# Side-chain swaps in a minibinder against a bacterial L,D-transpeptidase domain

The target is a bacterial protein containing an L,D-transpeptidase catalytic domain, a fold known for cross-linking cell wall peptidoglycan.

Target sequence: MQKAASTGKNDIGNTYVEIDLSRQHLWFYKAGRLITEGDIVSGNVNNDCATPAGIYSLVYKQKDTVLKGQGYASPVNFWMPFNGGIGIHDASWRYNFGGDIYTTNGSHGCINAPYDLANKIFNNIEPGTPVVCYNE

The starting design is a helical minibinder of 68 residues: QTYEEMAEELIEEVEKEVKNYNEEIVELIGMMKYILRKIKKTDDEKKKAELFKFLLVNYKGVKKKISQ

The two are predicted to dock like this:
Amino acid sequence: MQKAASTGKNDIGNTYVEIDLSRQHLWFYKAGRLITEGDIVSGNVNNDCATPAGIYSLVYKQKDTVLKGQGYASPVNFWMPFNGGIGIHDASWRYNFGGDIYTTNGSHGCINAPYDLANKIFNNIEPGTPVVCYNE
Amino acid sequence: QTYEEMAEELIEEVEKEVKNYNEEIVELIGMMKYILRKIKKTDDEKKKAELFKFLLVNYKGVKKKISQ
């Protein structure tokens, strides 16, 4: 019964991004096929920056921009927002992804991905694609 | 002095000043180093100046964390 975690039915179709915030892992499916997957770092749950769970949609995508906040400026190659100022982007300054990094060195809410993962998503995703964030 | 040389000096400065690394400081210094790599890859002085401004934001972020 390995699919018990998916008993809830979503009408999001066969093209979507799935982000398990508990596993710190992302999968991207297009037309029912897995395009890419990998570990990510989401918002820091211990600093009031937790990435909100929910069903969202990609708003737009943009190459080569700088994400700014108080005390930092992060040049990113791929920007894919899905919830206000929260989006998926590459975080090439990070050494590692996944695990429990998000509890001590998480983002300010965005999904930080390795370059190759963000690149693969960017080149295959379209605005309007569902982005599903959940905790187990 | 080139933007590359100025960036290298700021990174060296903060690495010498930090006594106790935490994950936030490691990330900020990592971003400075990443921005330095981007400065080295462009021939456009206007783009280098813009990138250096962003490196300075992260440098100031490190200095603030050290003072806390």

The site includes the target's strand residues V66 and Y72 to P75, along with loop residues N77, S92 to R94 and N105. The binder meets it with helices 2 and 3. All structures and binding effects here are computed; no design has been made or assayed. Each variant is built on the running best and compared with it.

## Helix 2 along the target's P75 and W93

Swapping Y to N at binder position 34 leaves predicted binding unchanged. The tyrosine lies against the target's P75, S92 and W93 and hydrogen bonds to N77, while the shorter asparagine reaches only W93. Changes elsewhere, including new hydrogen bonds from the binder's E23 to the target's N44 and N105, may offset the loss. The starting design remains the running best.

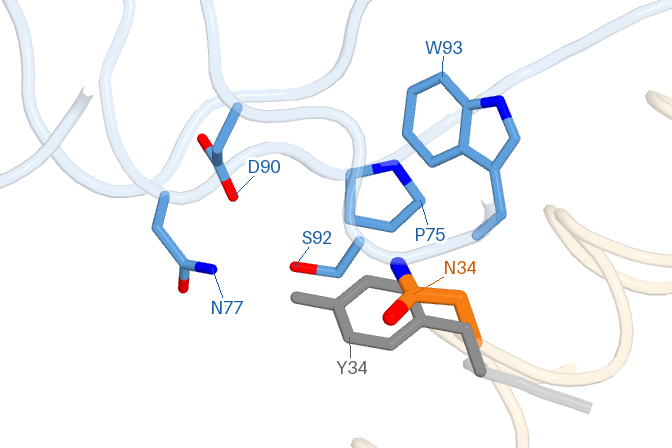
Y to N at binder position 34 near the target's P75, N77, S92 and W93, with the old side chain gray, the new one orange and target residues blue. Throughout, dashed lines are the polar contacts of just the one model drawn; some don't hold up in repeat predictions, and the text doesn't count them.

A variant with V to I at position 26 ranks about level. Neither side chain makes lasting contact with the target, so the extra carbon probably has nothing to act on. V26 stays.

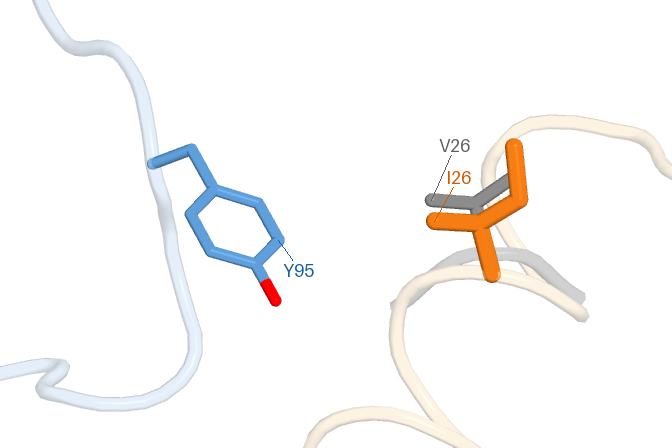
V to I at position 26, with the target's Y95.

With M to N at position 31, predicted binding holds steady. Methionine rests on the target's S74 and W93. Asparagine gives up W93 but hydrogen bonds to S74 and touches P75, while the binder's E27 and Y34 also lose contacts with W93. The exchange appears to be an even one and is not adopted.

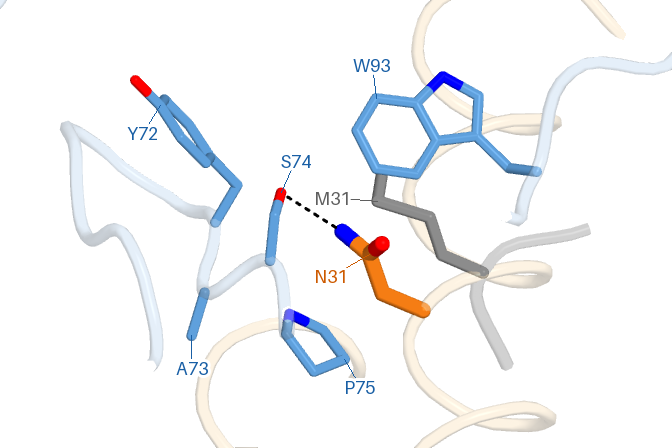
M to N at position 31, with the target's S74, P75 and W93.

## The binder along the target's strand residues

Changing F to I at position 54, on helix 3, greatly improves predicted binding. Phenylalanine contacts the target's V66, K68 and A73, and isoleucine keeps only V66 and A73. The contacts alone do not explain the gain, though a compact branched side chain may sit against these small nonpolar residues more comfortably than a ring. This variant becomes the running best.

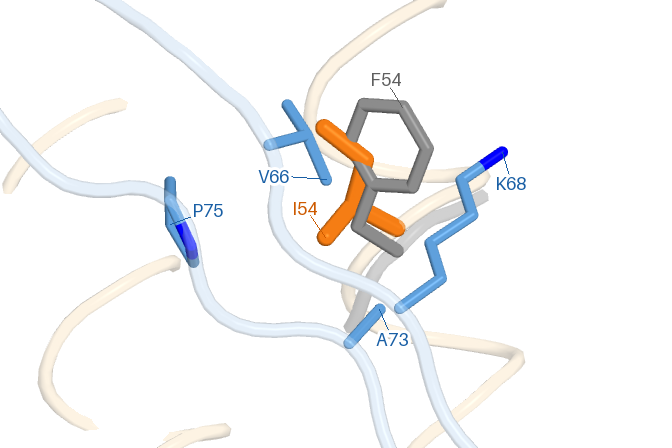
F to I at position 54, with the target's V66, K68 and A73.

L to I at position 28 is computed to be unfavorable. Leucine packs against the target's Y72, whereas isoleucine only grazes G71. The two are the same size, but isoleucine branches closer to the backbone, which likely costs it the reach to the ring. L28 is retained.

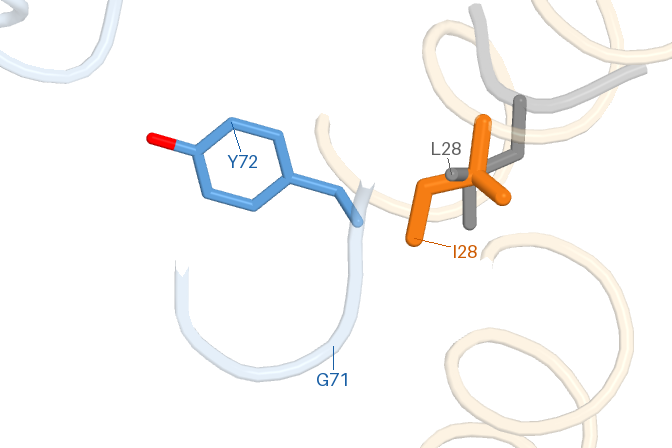
L to I at position 28, with the target's G71 and Y72.

## Polar and nonpolar contacts on helix 2

The swap of E to M at position 27 makes no appreciable difference to the ranking. Glutamate's hydrogen bond to the target's W93 gives way to methionine lying against R94. One contact seems to stand in for the other, and E27 is kept.

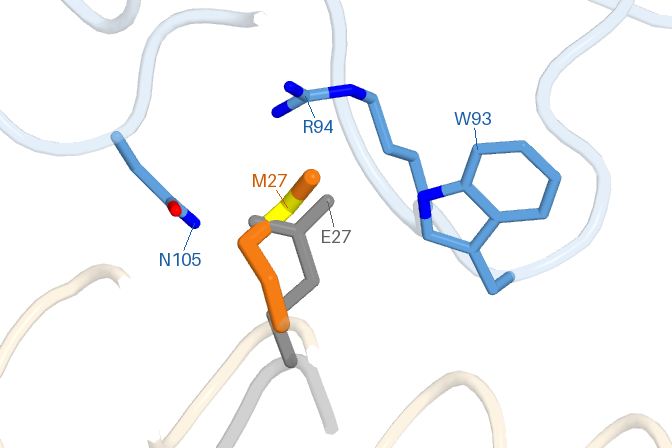
E to M at position 27, with the target's W93 and R94.

After K to S at position 38, predicted binding is much the same. Lysine's long chain leans on the target's P75, and serine has no consistent contact. That packing appears to contribute little, and the running best stands.

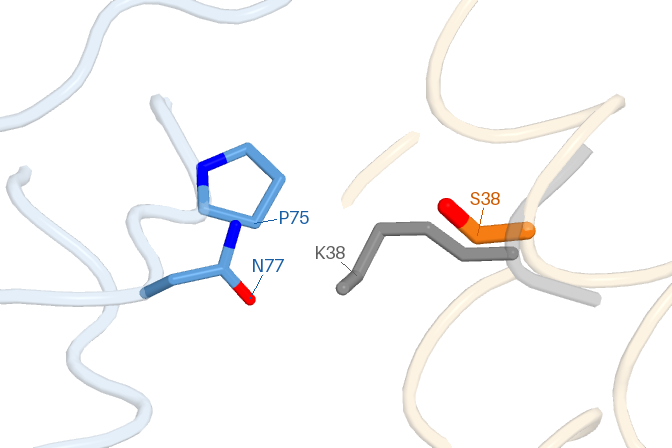
K to S at position 38, with the target's P75 and N77.

The variant with M to I at position 31 ranks better. Both residues sit on the target's S74 and W93, so new partners do not account for the gain. Isoleucine is less flexible and may fill the same nonpolar space with less freedom to lose on binding. It joins I54 in the running best.

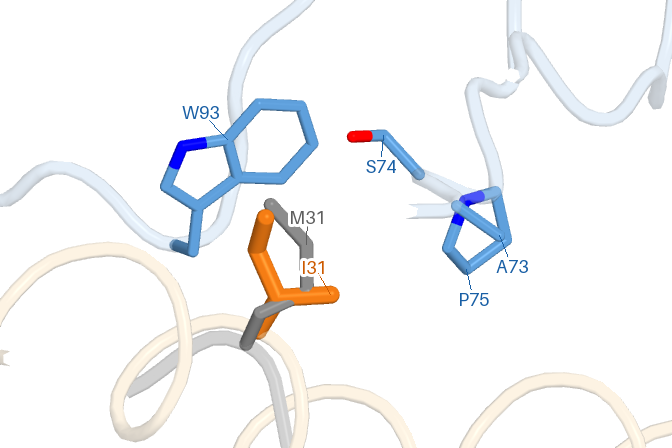
M to I at position 31, with the target's S74, P75 and W93.

## Helix 3 at the target's A73

Replacing N with R at position 58 sharply reduces predicted binding. Asparagine hydrogen bonds to the backbone of the target's A73, but with arginine the binder cannot be placed reliably on the target. A short amide plausibly suits this close approach to a strand, where a long, charged chain may not fit. N58 stays.

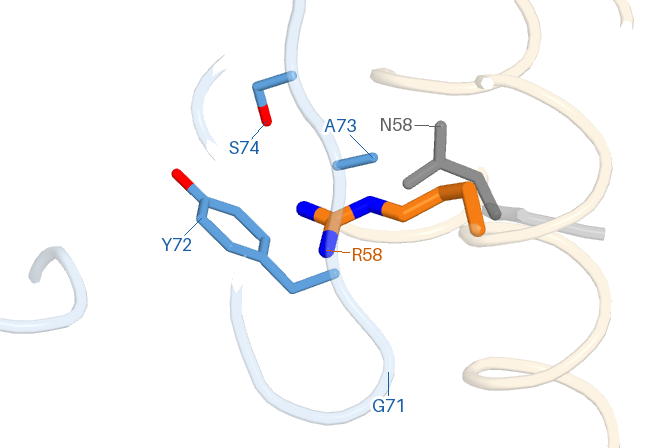
N to R at position 58, with the target's Y72, A73 and S74.

## Helix 2 from the target's N105 to P75

Two swaps together, E to Q at position 23 and Y to V at position 34, rank worse. Glutamate contacts the target's T104 and N105; glutamine leaves T104 but adds a hydrogen bond to N105. Valine keeps S92 and W93 while losing tyrosine's hold on P75 and N77. Asparagine lost those too without a penalty, so the decline cannot simply be assigned to position 34. Neither swap is kept.

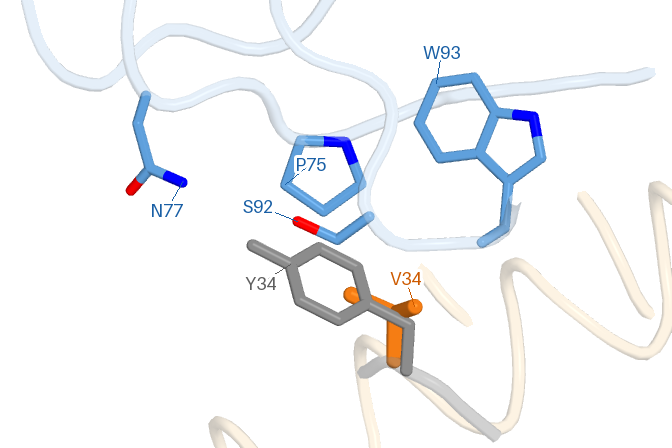
Y to V at position 34, with the target's P75, N77, S92 and W93.

I to Y at position 31 is computed to be strongly unfavorable. Tyrosine retains isoleucine's contacts with the target's S74 and W93 and adds Y72, while the binder's E27 moves its hydrogen bond from W93 to H108. The ring may be too bulky here, disturbing its neighbors even as it touches more of the target. I31 remains.

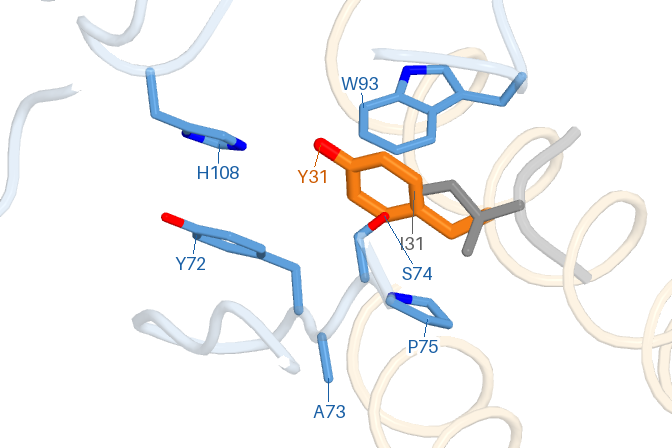
I to Y at position 31, with the target's Y72, S74, W93 and H108.

Pairing E to H at position 23 with I to V at position 54 leaves predicted binding unchanged. Histidine meets the target's T104 and N105 as glutamate does, and valine meets V66 and A73 as isoleucine does. Both look tolerated, although opposing effects could cancel, and neither is carried forward.

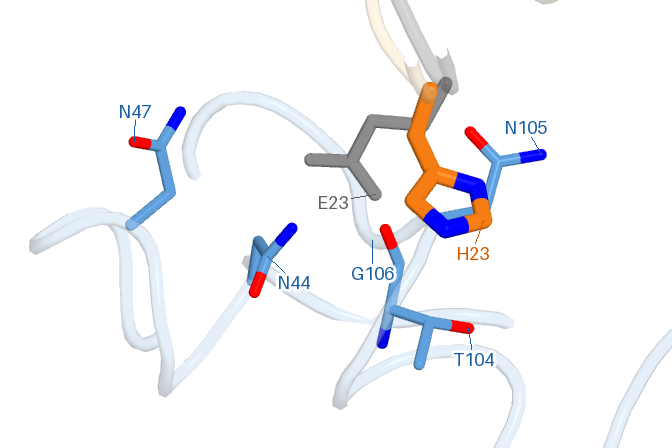
E to H at position 23, with the target's T104 and N105.

With E to P at position 23 and G to D at position 30, predicted binding is improved. Proline only brushes the target's T104 and N105, where glutamate packed. Aspartate lightly touches W93, as glycine did, and also Y95. The binder's E24 gains a hydrogen bond to the target's N47. Proline may steady the start of helix 2, and replacing glycine may stiffen its middle, but their effects cannot be separated. Both enter the running best.

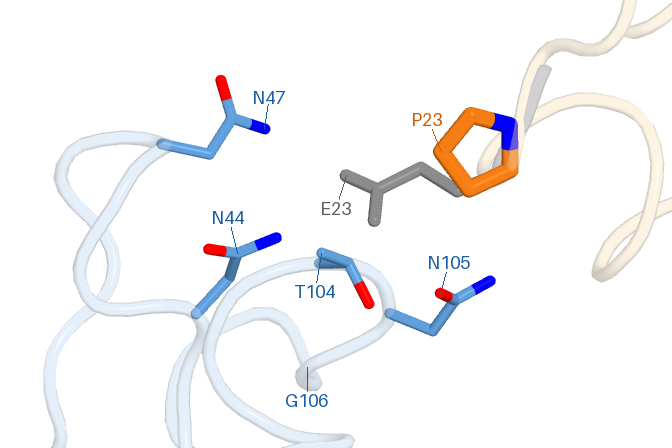
E to P at position 23, with the target's N47, T104 and N105.

The combination of I to A at position 31 and Y to F at position 34 ranks far worse. Beforehand, isoleucine rests on the target's W93, and tyrosine spans P75, S92 and W93 with a hydrogen bond to N77. The variant yields no trustworthy bound structure. Removing both nonpolar bulk and the hydroxyl may weaken this patch too much, though neither swap is tested alone. Both are dropped.

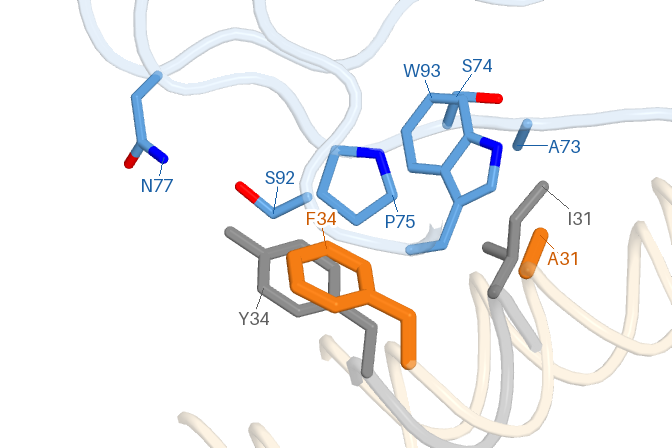
I to A at position 31 and Y to F at position 34, with the target's S74, P75, N77 and W93.

## Charged side chains around the interface

K to R at position 64 has a neutral predicted effect. Lysine just skims the target's Q70, and arginine, with the same charge, finds no regular partner. The position appears peripheral, and K64 stays.

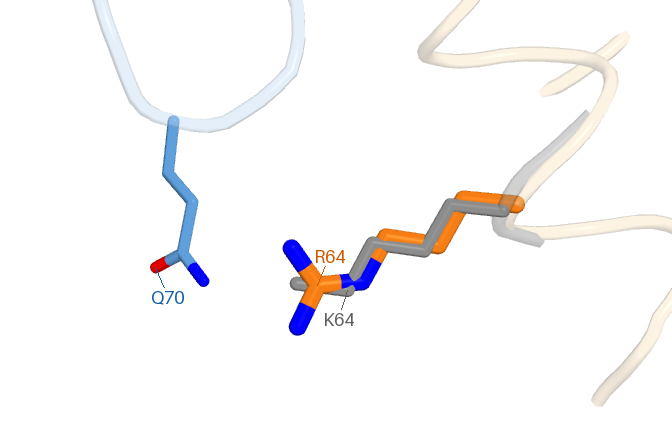
K to R at position 64, with the target's Q70.

Swapping E to Y at position 27 reduces predicted binding. In this running best, glutamate packs against and hydrogen bonds to the target's W93 and forms a salt bridge with R94. Tyrosine contacts W93, R94 and H108, and the binder's D30 settles onto W93, but glutamate's polar bonds are gone. Since uncharged methionine was tolerated earlier, the rigid ring may matter as much as the lost charge. E27 is retained.

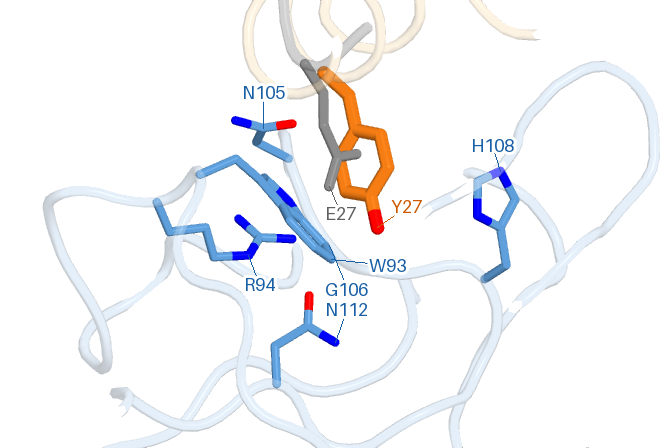
E to Y at position 27, with the target's W93, R94 and H108.

The variant with R to G at position 37 ranks about the same. Arginine has only glancing contact with the target's S92, W93 and Y95, and glycine makes none that persists. The side chain seems to add little, and the running best is unchanged.

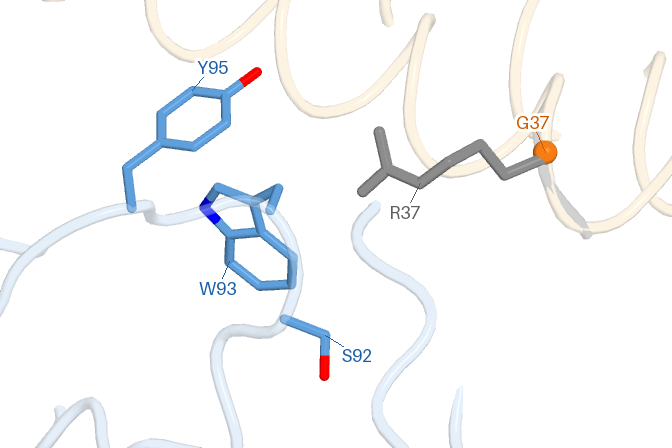
R to G at position 37, with the target's S92, W93 and Y95.

## What the target wants from a binder

The overall best design carries F to I at position 54, M to I at position 31, E to P at position 23 and G to D at position 30. It ranks far better than the start, and its interface is predicted with confidence.

Final sequence: QTYEEMAEELIEEVEKEVKNYNPEIVELIDIMKYILRKIKKTDDEKKKAELFKILLVNYKGVKKKISQ

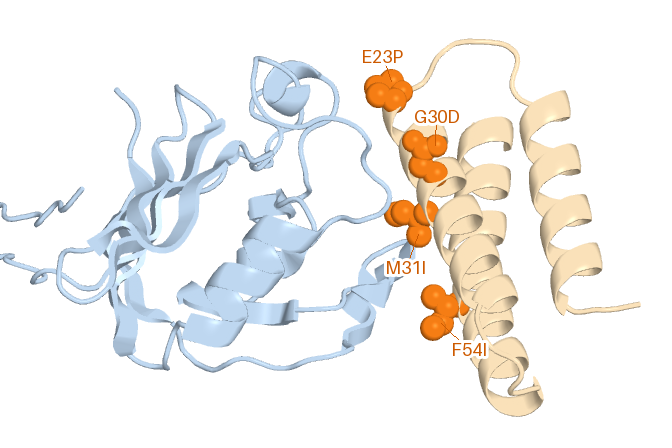
The whole final complex, with the target pale blue, the binder pale orange and side chains that differ from the start as orange spheres.

The predictions favor compact, branched nonpolar side chains at two binder positions: 54, against the target's V66 and A73, and 31, against W93. They also favor leucine at 28 to reach the target's Y72, and a short amide at 58 to bond with the backbone of A73.

Around this core, the binder's Y34 covers the target's P75, S92 and W93 and bonds to N77, and its E27 engages W93 and R94, although each has a neutral substitute in an earlier design. P23 and D30 are favored as a pair. The binder's Y21 and E24 hydrogen bond to the target's N105 and N47, while its I35 rests on P75 and its V57 on Y72 and A73; none of these is varied. Binder positions 26, 37, 38 and 64 appear tolerant of the swaps tried.

The predictions argue against aromatic rings at binder positions 27, 31 and 54, isoleucine at 28, arginine at 58, and trimming 31 and 34 together. On this surface, a side chain's fit appears to matter more than how much of the target it touches.